# Fitting a Minibinder to the N-Terminal Helix of PrtN

A phenylalanine sits on the first helix of pyocin activator protein PrtN from Comamonadaceae, offering a broad aromatic surface among a histidine, a leucine and small alanines. This patch is the target of a 93-residue minibinder. All structures and binding outcomes here are computed, and none has been measured.

Target sequence: MSHTHFALLAKFGDVNIPLEKICKDFFGMEPKKANERACLQDLPVPAYKLGGQRSPWLVDAKKLADYIDLKKKEAENDWLKMRA

Starting binder: SEEPTEAENEEAREIARELKREARELALLVLRHFPGDAEIKEEAGELLIAILSLAGIVRQNPEEAGQFRGELREKRREVRRQRRKVEALAAAQ

Co-folded model of the target and the binder:
Amino acid sequence: MSHTHFALLAKFGDVNIPLEKICKDFFGMEPKKANERACLQDLPVPAYKLGGQRSPWLVDAKKLADYIDLKKKEAENDWLKMRA
Amino acid sequence: SEEPTEAENEEAREIARELKREARELALLVLRHFPGDAEIKEEAGELLIAILSLAGIVRQNPEEAGQFRGELREKRREVRRQRRKVEALAAAQ
Repeated sequence: MSHTHFALLAKFGDVNIPLEKICKDFFGMEPKKANERACLQDLPVPAYKLGGQRSPWLVDAKKLADYIDLKKKEAENDWLKMRA
Repeated sequence: SEEPTEAENEEAREIARELKREARELALLVLRHFPGDAEIKEEAGELLIAILSLAGIVRQNPEEAGQFRGELREKRREVRRQRRKVEALAAAQ
């Protein structure tokens, strides 16, 4: 598994990560907006619920890690282009 | 064909909570001593996923949790073994 995936498992202690715990830092939006986007499946990663309608929105730790690693790769490529 | 007793269910739920704590402790230990070691992270990570997934099943099925006691006890042995391995490797550095 990637370092990012392992680190997320260590930080959150679950394979399912509550959207409200990560939406500000990783998606730049407050929980209310993140929940609206989750309902429309308009977040950068899929969101889901494991219980009824009152259960929290969740994201998969691997999918979130893959998204983070993708953004890091894109930033590195842009950084290299600016130095060429 | 048999449902587990409530005593068995309670034991399973206790082991599942213990496993989640021990899995996180193992992950933090690996990150502290071996943040760049892909093989150690892969081994520990597979165990973390198995434990967290099993604990999730127990949480979702609390009145049937006792049926998972054997698997829970096996994972408890595995996480403790893996922790001892990681500690020994850290001491050898």

That phenylalanine is the target's Phe6. The binder surrounds it with Ala27, Val30 and Leu31 from helix 1, and Lys41, Ala44 and Leu48 from helix 2. Each variant is built on the running best, initially this starting design, and compared with it.

## Around the target's His3 and Phe6

With L31W, predicted binding worsens sharply. On binder helix 1, Leu31 touches the target's Phe6, while tryptophan also reaches His3 and Ala7. Binder Leu48 loses Phe6, however, suggesting that the bulky ring disturbs neighboring packing.

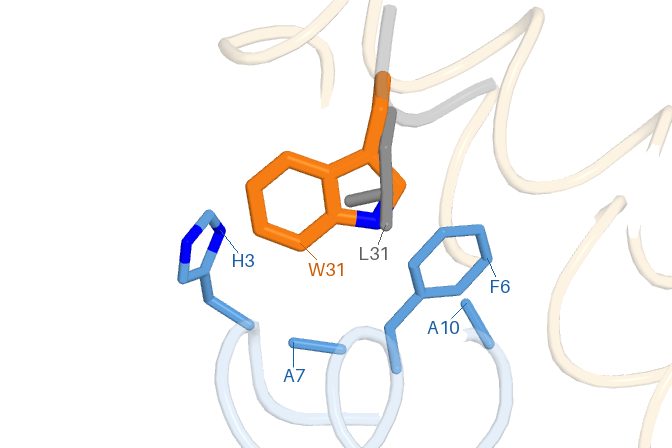
L31W, with the old side chain in gray, the new one in orange, and target His3, Phe6, Ala7 and Ala10 in blue. The close-ups each come from a single predicted structure, whose polar contacts are dashed; the discussion ignores those that don't recur across predictions.

Modelled binding by the K41R variant resembles that of the running best. On binder helix 2, Lys41 hydrogen-bonds to target His3 and rests against Phe6. Arginine bonds to the target's Met1 backbone instead and lies against Ser2, His3 and Phe6, apparently an even trade. Lysine stays.

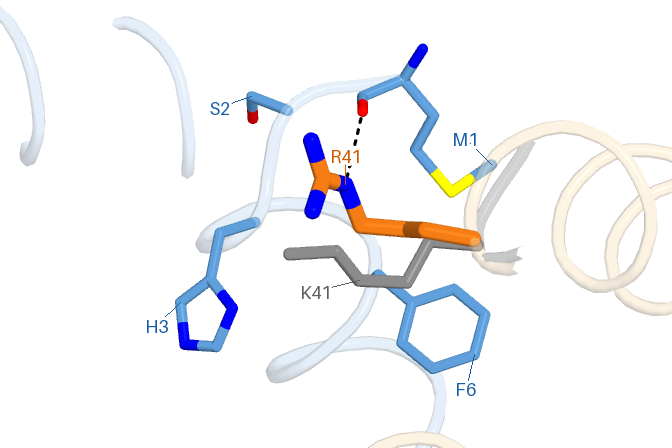
K41R beside target Met1, Ser2, His3 and Phe6.

The L31Y variant is predicted to be a much weaker binder than the running best. Leucine sits against target Phe6, but tyrosine yields no reliable model of the complex, so contacts cannot explain the drop.

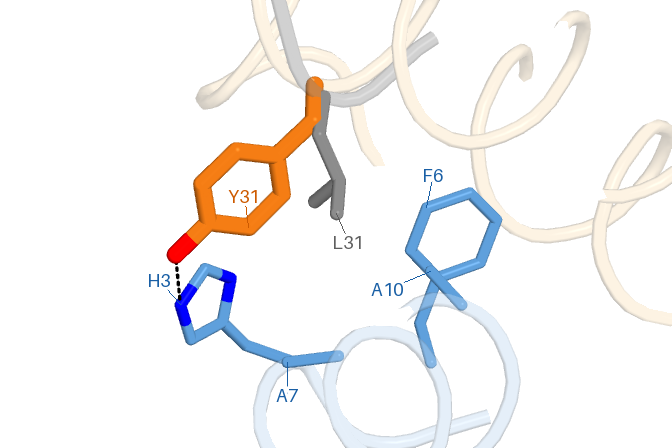
L31Y with target His3, Phe6, Ala7 and Ala10.

For P35L, the computed outcome is strongly negative. Pro35, in a binder loop, only grazes target His3. Leucine makes fuller contact, while binder Leu48 loses target Phe6. Proline restricts the backbone, so it may help hold the helices in position.

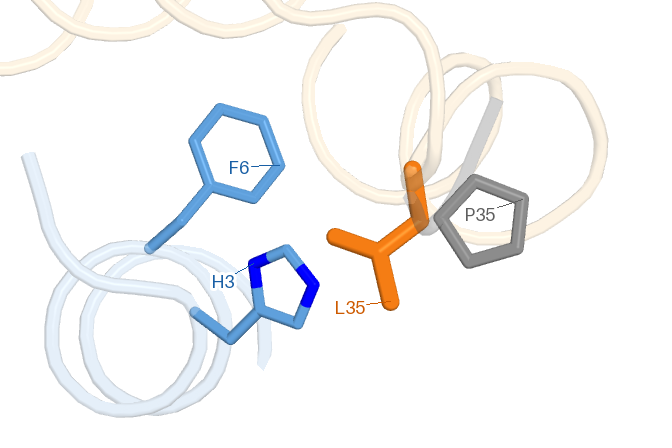
P35L near target His3 and Phe6.

Predicted binding worsens with K41F. The new ring lies against target His3 and Phe6, and binder Leu31 also reaches His3, but lysine's hydrogen bond is gone. Extra nonpolar contact seems a poor substitute for it.

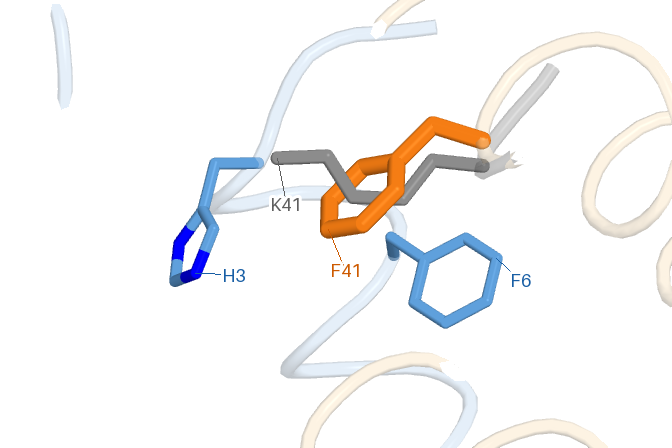
K41F beside target His3 and Phe6.

Modelled binding by the K41E variant surpasses that of the running best, and the mutation is carried forward. Glutamate keeps the hydrogen bond to target His3 and the Phe6 contact, and now packs against His3 too. A carboxylate may suit histidine better than lysine's positive charge does. Binder helix 1 also gains contact with target Ala7, Ala10 and Gly13, although binder Leu48 and Ile49 lose target Phe6 and Met1, respectively.

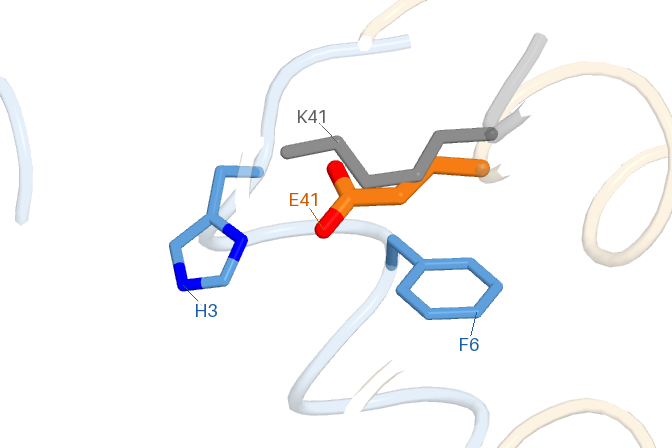
K41E beside target His3 and Phe6.

The variant combining L31W and L48W is expected to bind far more weakly than the running best. Binder Leu31 had touched target Phe6 and Ala7, and binder Leu48 target Leu9. With both enlarged, the binder cannot be placed reliably. Crowding is plausible, but neither mutation's share is clear.

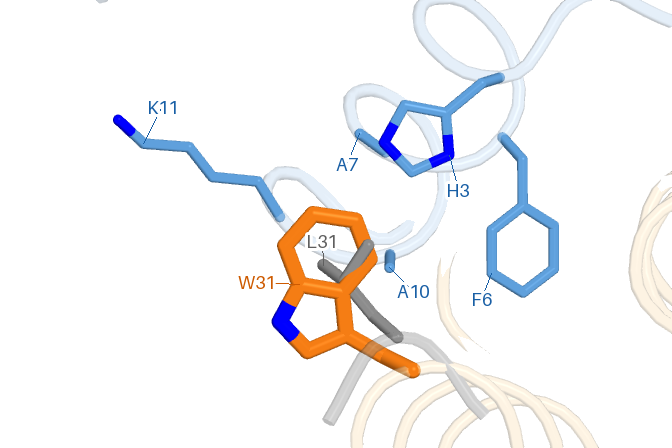
L31W with target His3, Phe6, Ala7, Ala10 and Lys11.

For L28E with E41F, the computed result is strongly negative. On binder helix 1, position 28 loses its contact with target Ala10. Binder Phe41 still touches target His3 and Phe6, but the hydrogen bonds to His3 from position 41 and the binder's Gly36 backbone disappear. This echoes K41F, though both mutations may contribute.

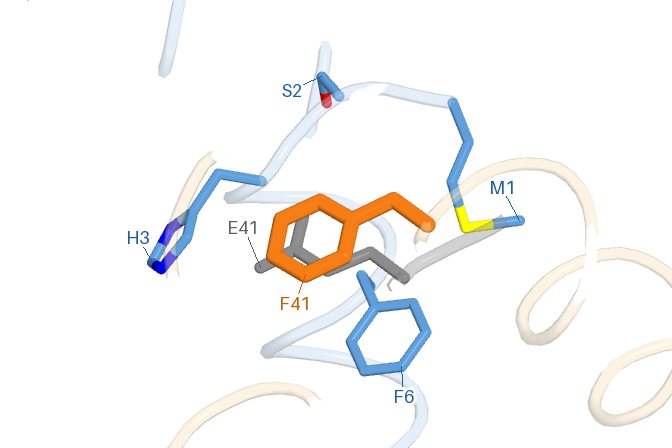
E41F beside target Met1, Ser2, His3 and Phe6.

## Along the target helix to the Asp14 loop

Predicted binding improves with L52F, which joins the running best. On binder helix 2, Leu52 rests on target Gly13 and Asp14, and phenylalanine extends that reach to Leu9. Glycine has no side chain, which probably leaves room for a ring. Binder Lys20 regains its salt bridge to target Asp14, and binder Ile49 picks up target Met1 and Val15, although helix 1 gives up the contacts gained with K41E.

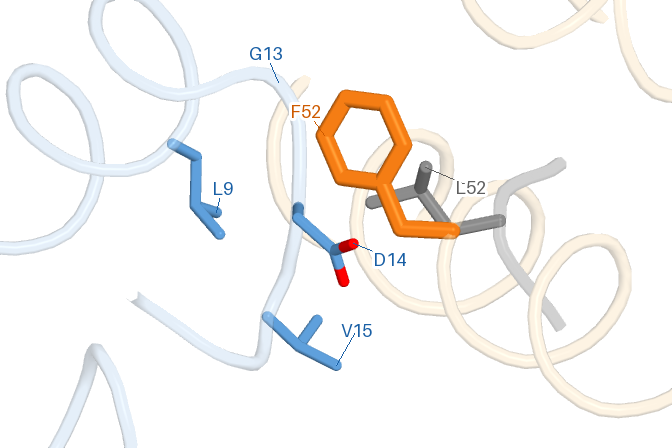
L52F with target Leu9, Gly13, Asp14 and Val15.

On this background, modelled binding by the L31Y variant trails the running best. Tyrosine trades leucine's contact with target Phe6 for His3 and Ala7. Binder Ala27 also loses Phe6, and the salt bridge from binder Lys20 breaks. An aromatic ring here appears to unseat helix 1.

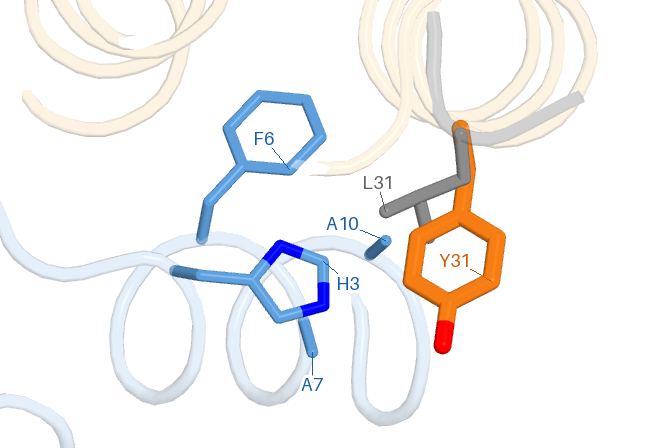
L31Y near target His3, Phe6, Ala7 and Ala10.

The variant pairing K20Y with I49D is predicted to be a far weaker binder. On binder helix 1, Tyr20 touches target Gly13 in place of the Asp14 salt bridge. On helix 2, Ile49 had covered target Met1, Leu9 and Val15, whereas aspartate only skims the latter two. Binder Arg24 also loses its hydrogen bonds to the target backbone, and binder Ala27 leaves target Phe6. A charge probably suits this greasy patch poorly, but the mutations are not tested separately.

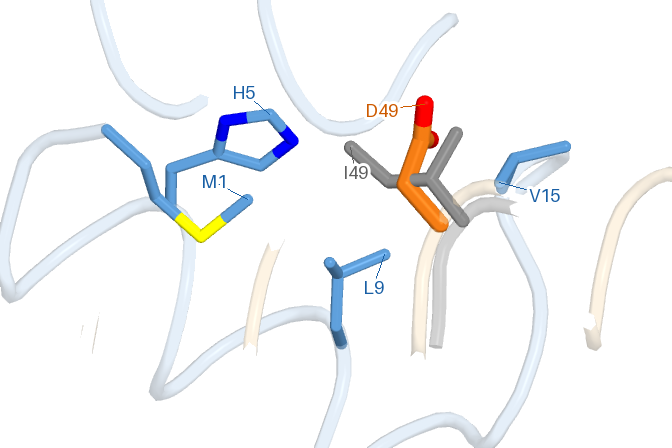
I49D with target Met1, His5, Leu9 and Val15.

For A27L, the computed outcome is strongly negative. Ala27 on binder helix 1 fits against target Phe6 and Ala10. Leucine adds target Leu9, but binder Gly36 loses its hydrogen bond to target His3. The larger side chain may wedge the proteins apart.

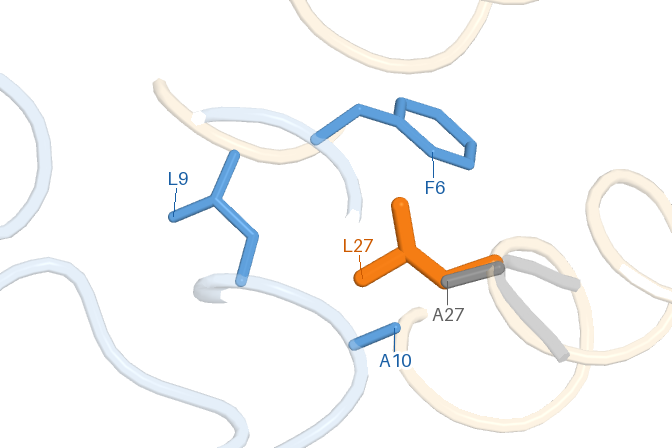
A27L beside target Phe6, Leu9 and Ala10.

Predicted binding holds with K20S and L28V together, and neither is kept. The binder gives up its salt bridge to target Asp14 and a faint touch on Ala10, with neither new residue making steady contact. Binder Arg24 gains target Gly13. The salt bridge looks dispensable here.

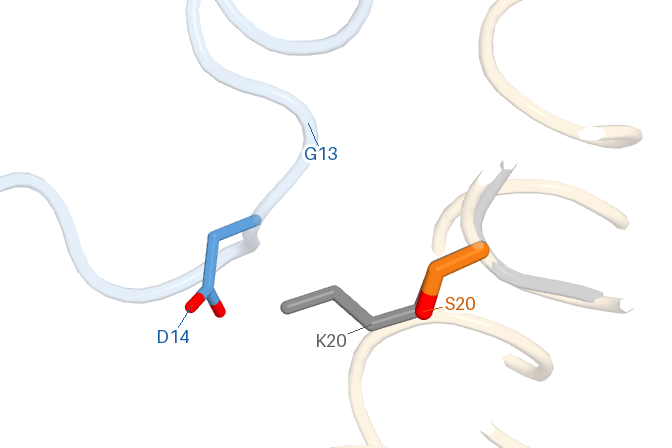
K20S near target Gly13 and Asp14.

Modelled binding with L28V alone resembles that of the running best, so leucine stays. Valine loses the marginal contact with target Ala10, while binder Arg24 exchanges its hydrogen bond to that residue for contact with target Gly13. Position 28 seems to contribute little on this background.

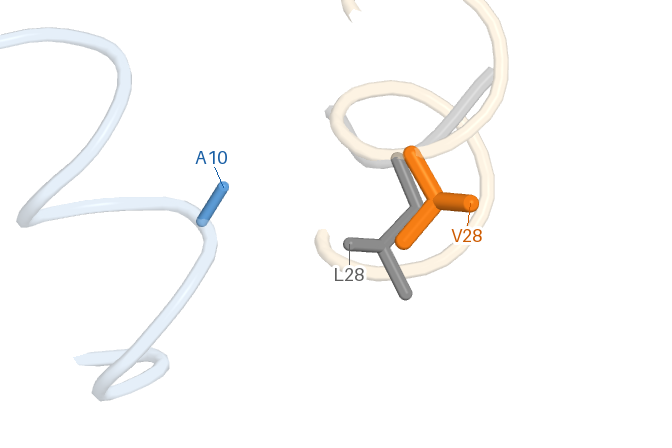
L28V near target Ala10.

## The target helix's ends and neighboring loops

The E41I variant is expected to be a weaker binder than the running best. Isoleucine keeps target Phe6 but loses His3, and the binder's Gly36 hydrogen bond and Lys20 salt bridge go too. As with phenylalanine, the likely problem is a side chain that cannot hydrogen-bond.

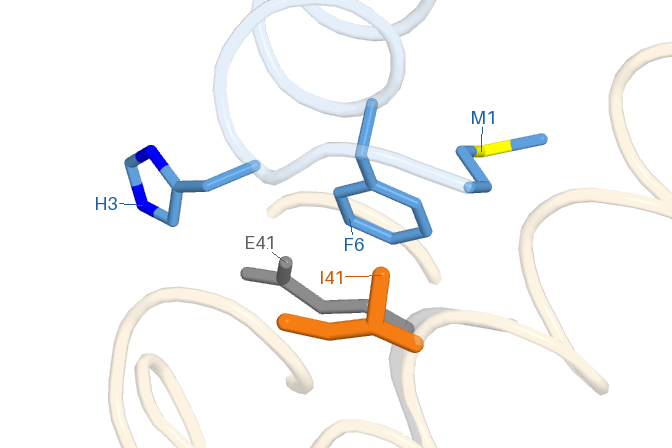
E41I with target Met1, His3 and Phe6.

For R24Q with L48I, the computed outcome is positive, and both are carried forward. On binder helix 1, glutamine preserves arginine's hydrogen bonds to the backbone of target Ala10 and Lys11 and adds contact with Gly13. On helix 2, isoleucine touches target Phe6 as well as the Leu9 that leucine reached. Binder Leu28 and Leu31 also settle against target Ala10. A shorter donor and a differently branched side chain may allow a closer fit, but neither can be credited alone.

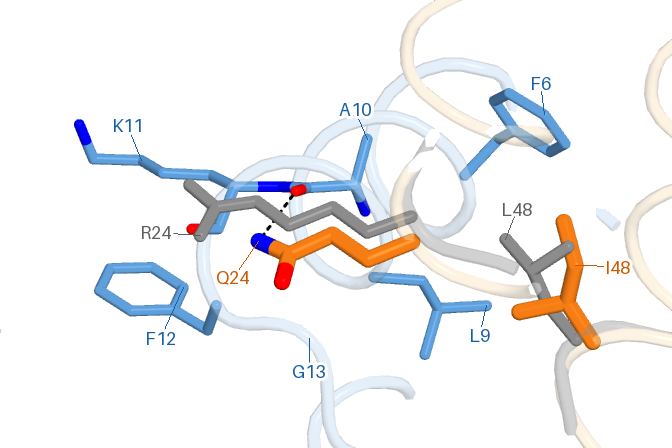
R24Q and L48I with target Phe6, Leu9, Ala10, Lys11, Phe12 and Gly13.

Predicted binding holds with G56Q, which is not kept. Gly56 on binder helix 2 has no stable partner, whereas glutamine reaches target Leu50. Binder Gln60 also bonds to that residue's backbone, and binder Lys20 packs against target Asp14. The contacts do not explain why no gain follows.

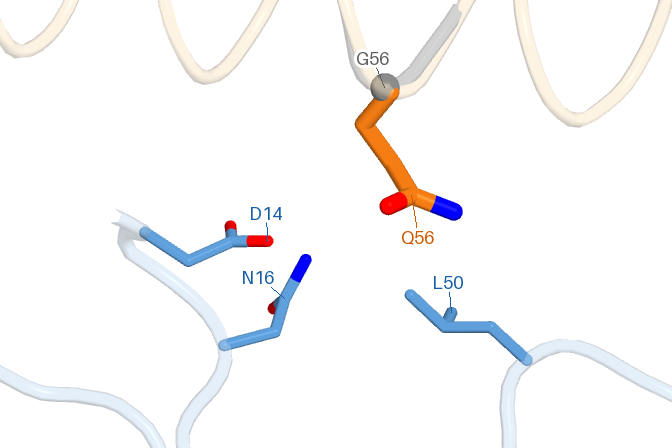
G56Q with target Asp14, Asn16 and Leu50.

## The whole interface

The best design overall carries R24Q, K41E, L48I and F52 in place of leucine (L52F). Its predicted binding is far better than that of the start, and its interface is modelled with confidence.

Final binder: SEEPTEAENEEAREIARELKREAQELALLVLRHFPGDAEIEEEAGELIIAIFSLAGIVRQNPEEAGQFRGELREKRREVRRQRRKVEALAAAQ

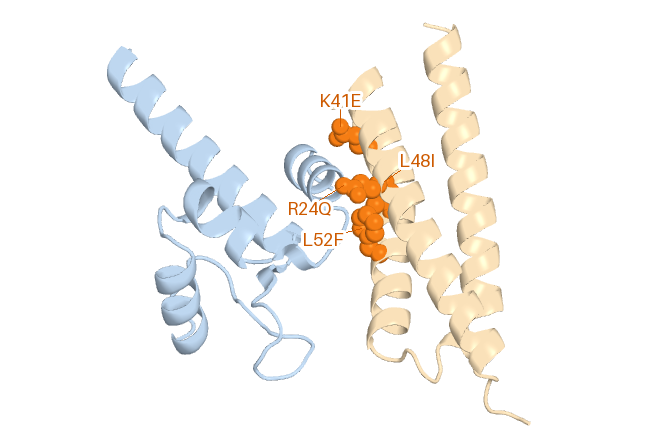
The final complex, with the target in pale blue, the binder in pale orange and side chains that differ from the start as orange spheres.

The predictions favor compact nonpolar side chains around the target's Phe6, supplied by binder Ala27, Val30, Leu31, Ala44 and Ile48. Toward the target's Leu9 and Val15, they favor a hydrophobic residue at binder position 49 and an aromatic ring at 52.

Hydrogen bonds flank this core. Binder position 41 does best with glutamate facing target His3, while binder position 24 supplies a donor, glutamine in the best design, to the backbone of target Ala10 and Lys11. The binder tolerates serine at 20, valine at 28 and glutamine at 56.

The binder changes to avoid, by these predictions, are aromatic rings at 31, extra bulk at 27, nonpolar residues at 41, leucine in place of Pro35 and probably a negative charge at 49. Several of these touch more of the target yet fare worse, so an added contact is worth judging by what it does to the rest of the interface.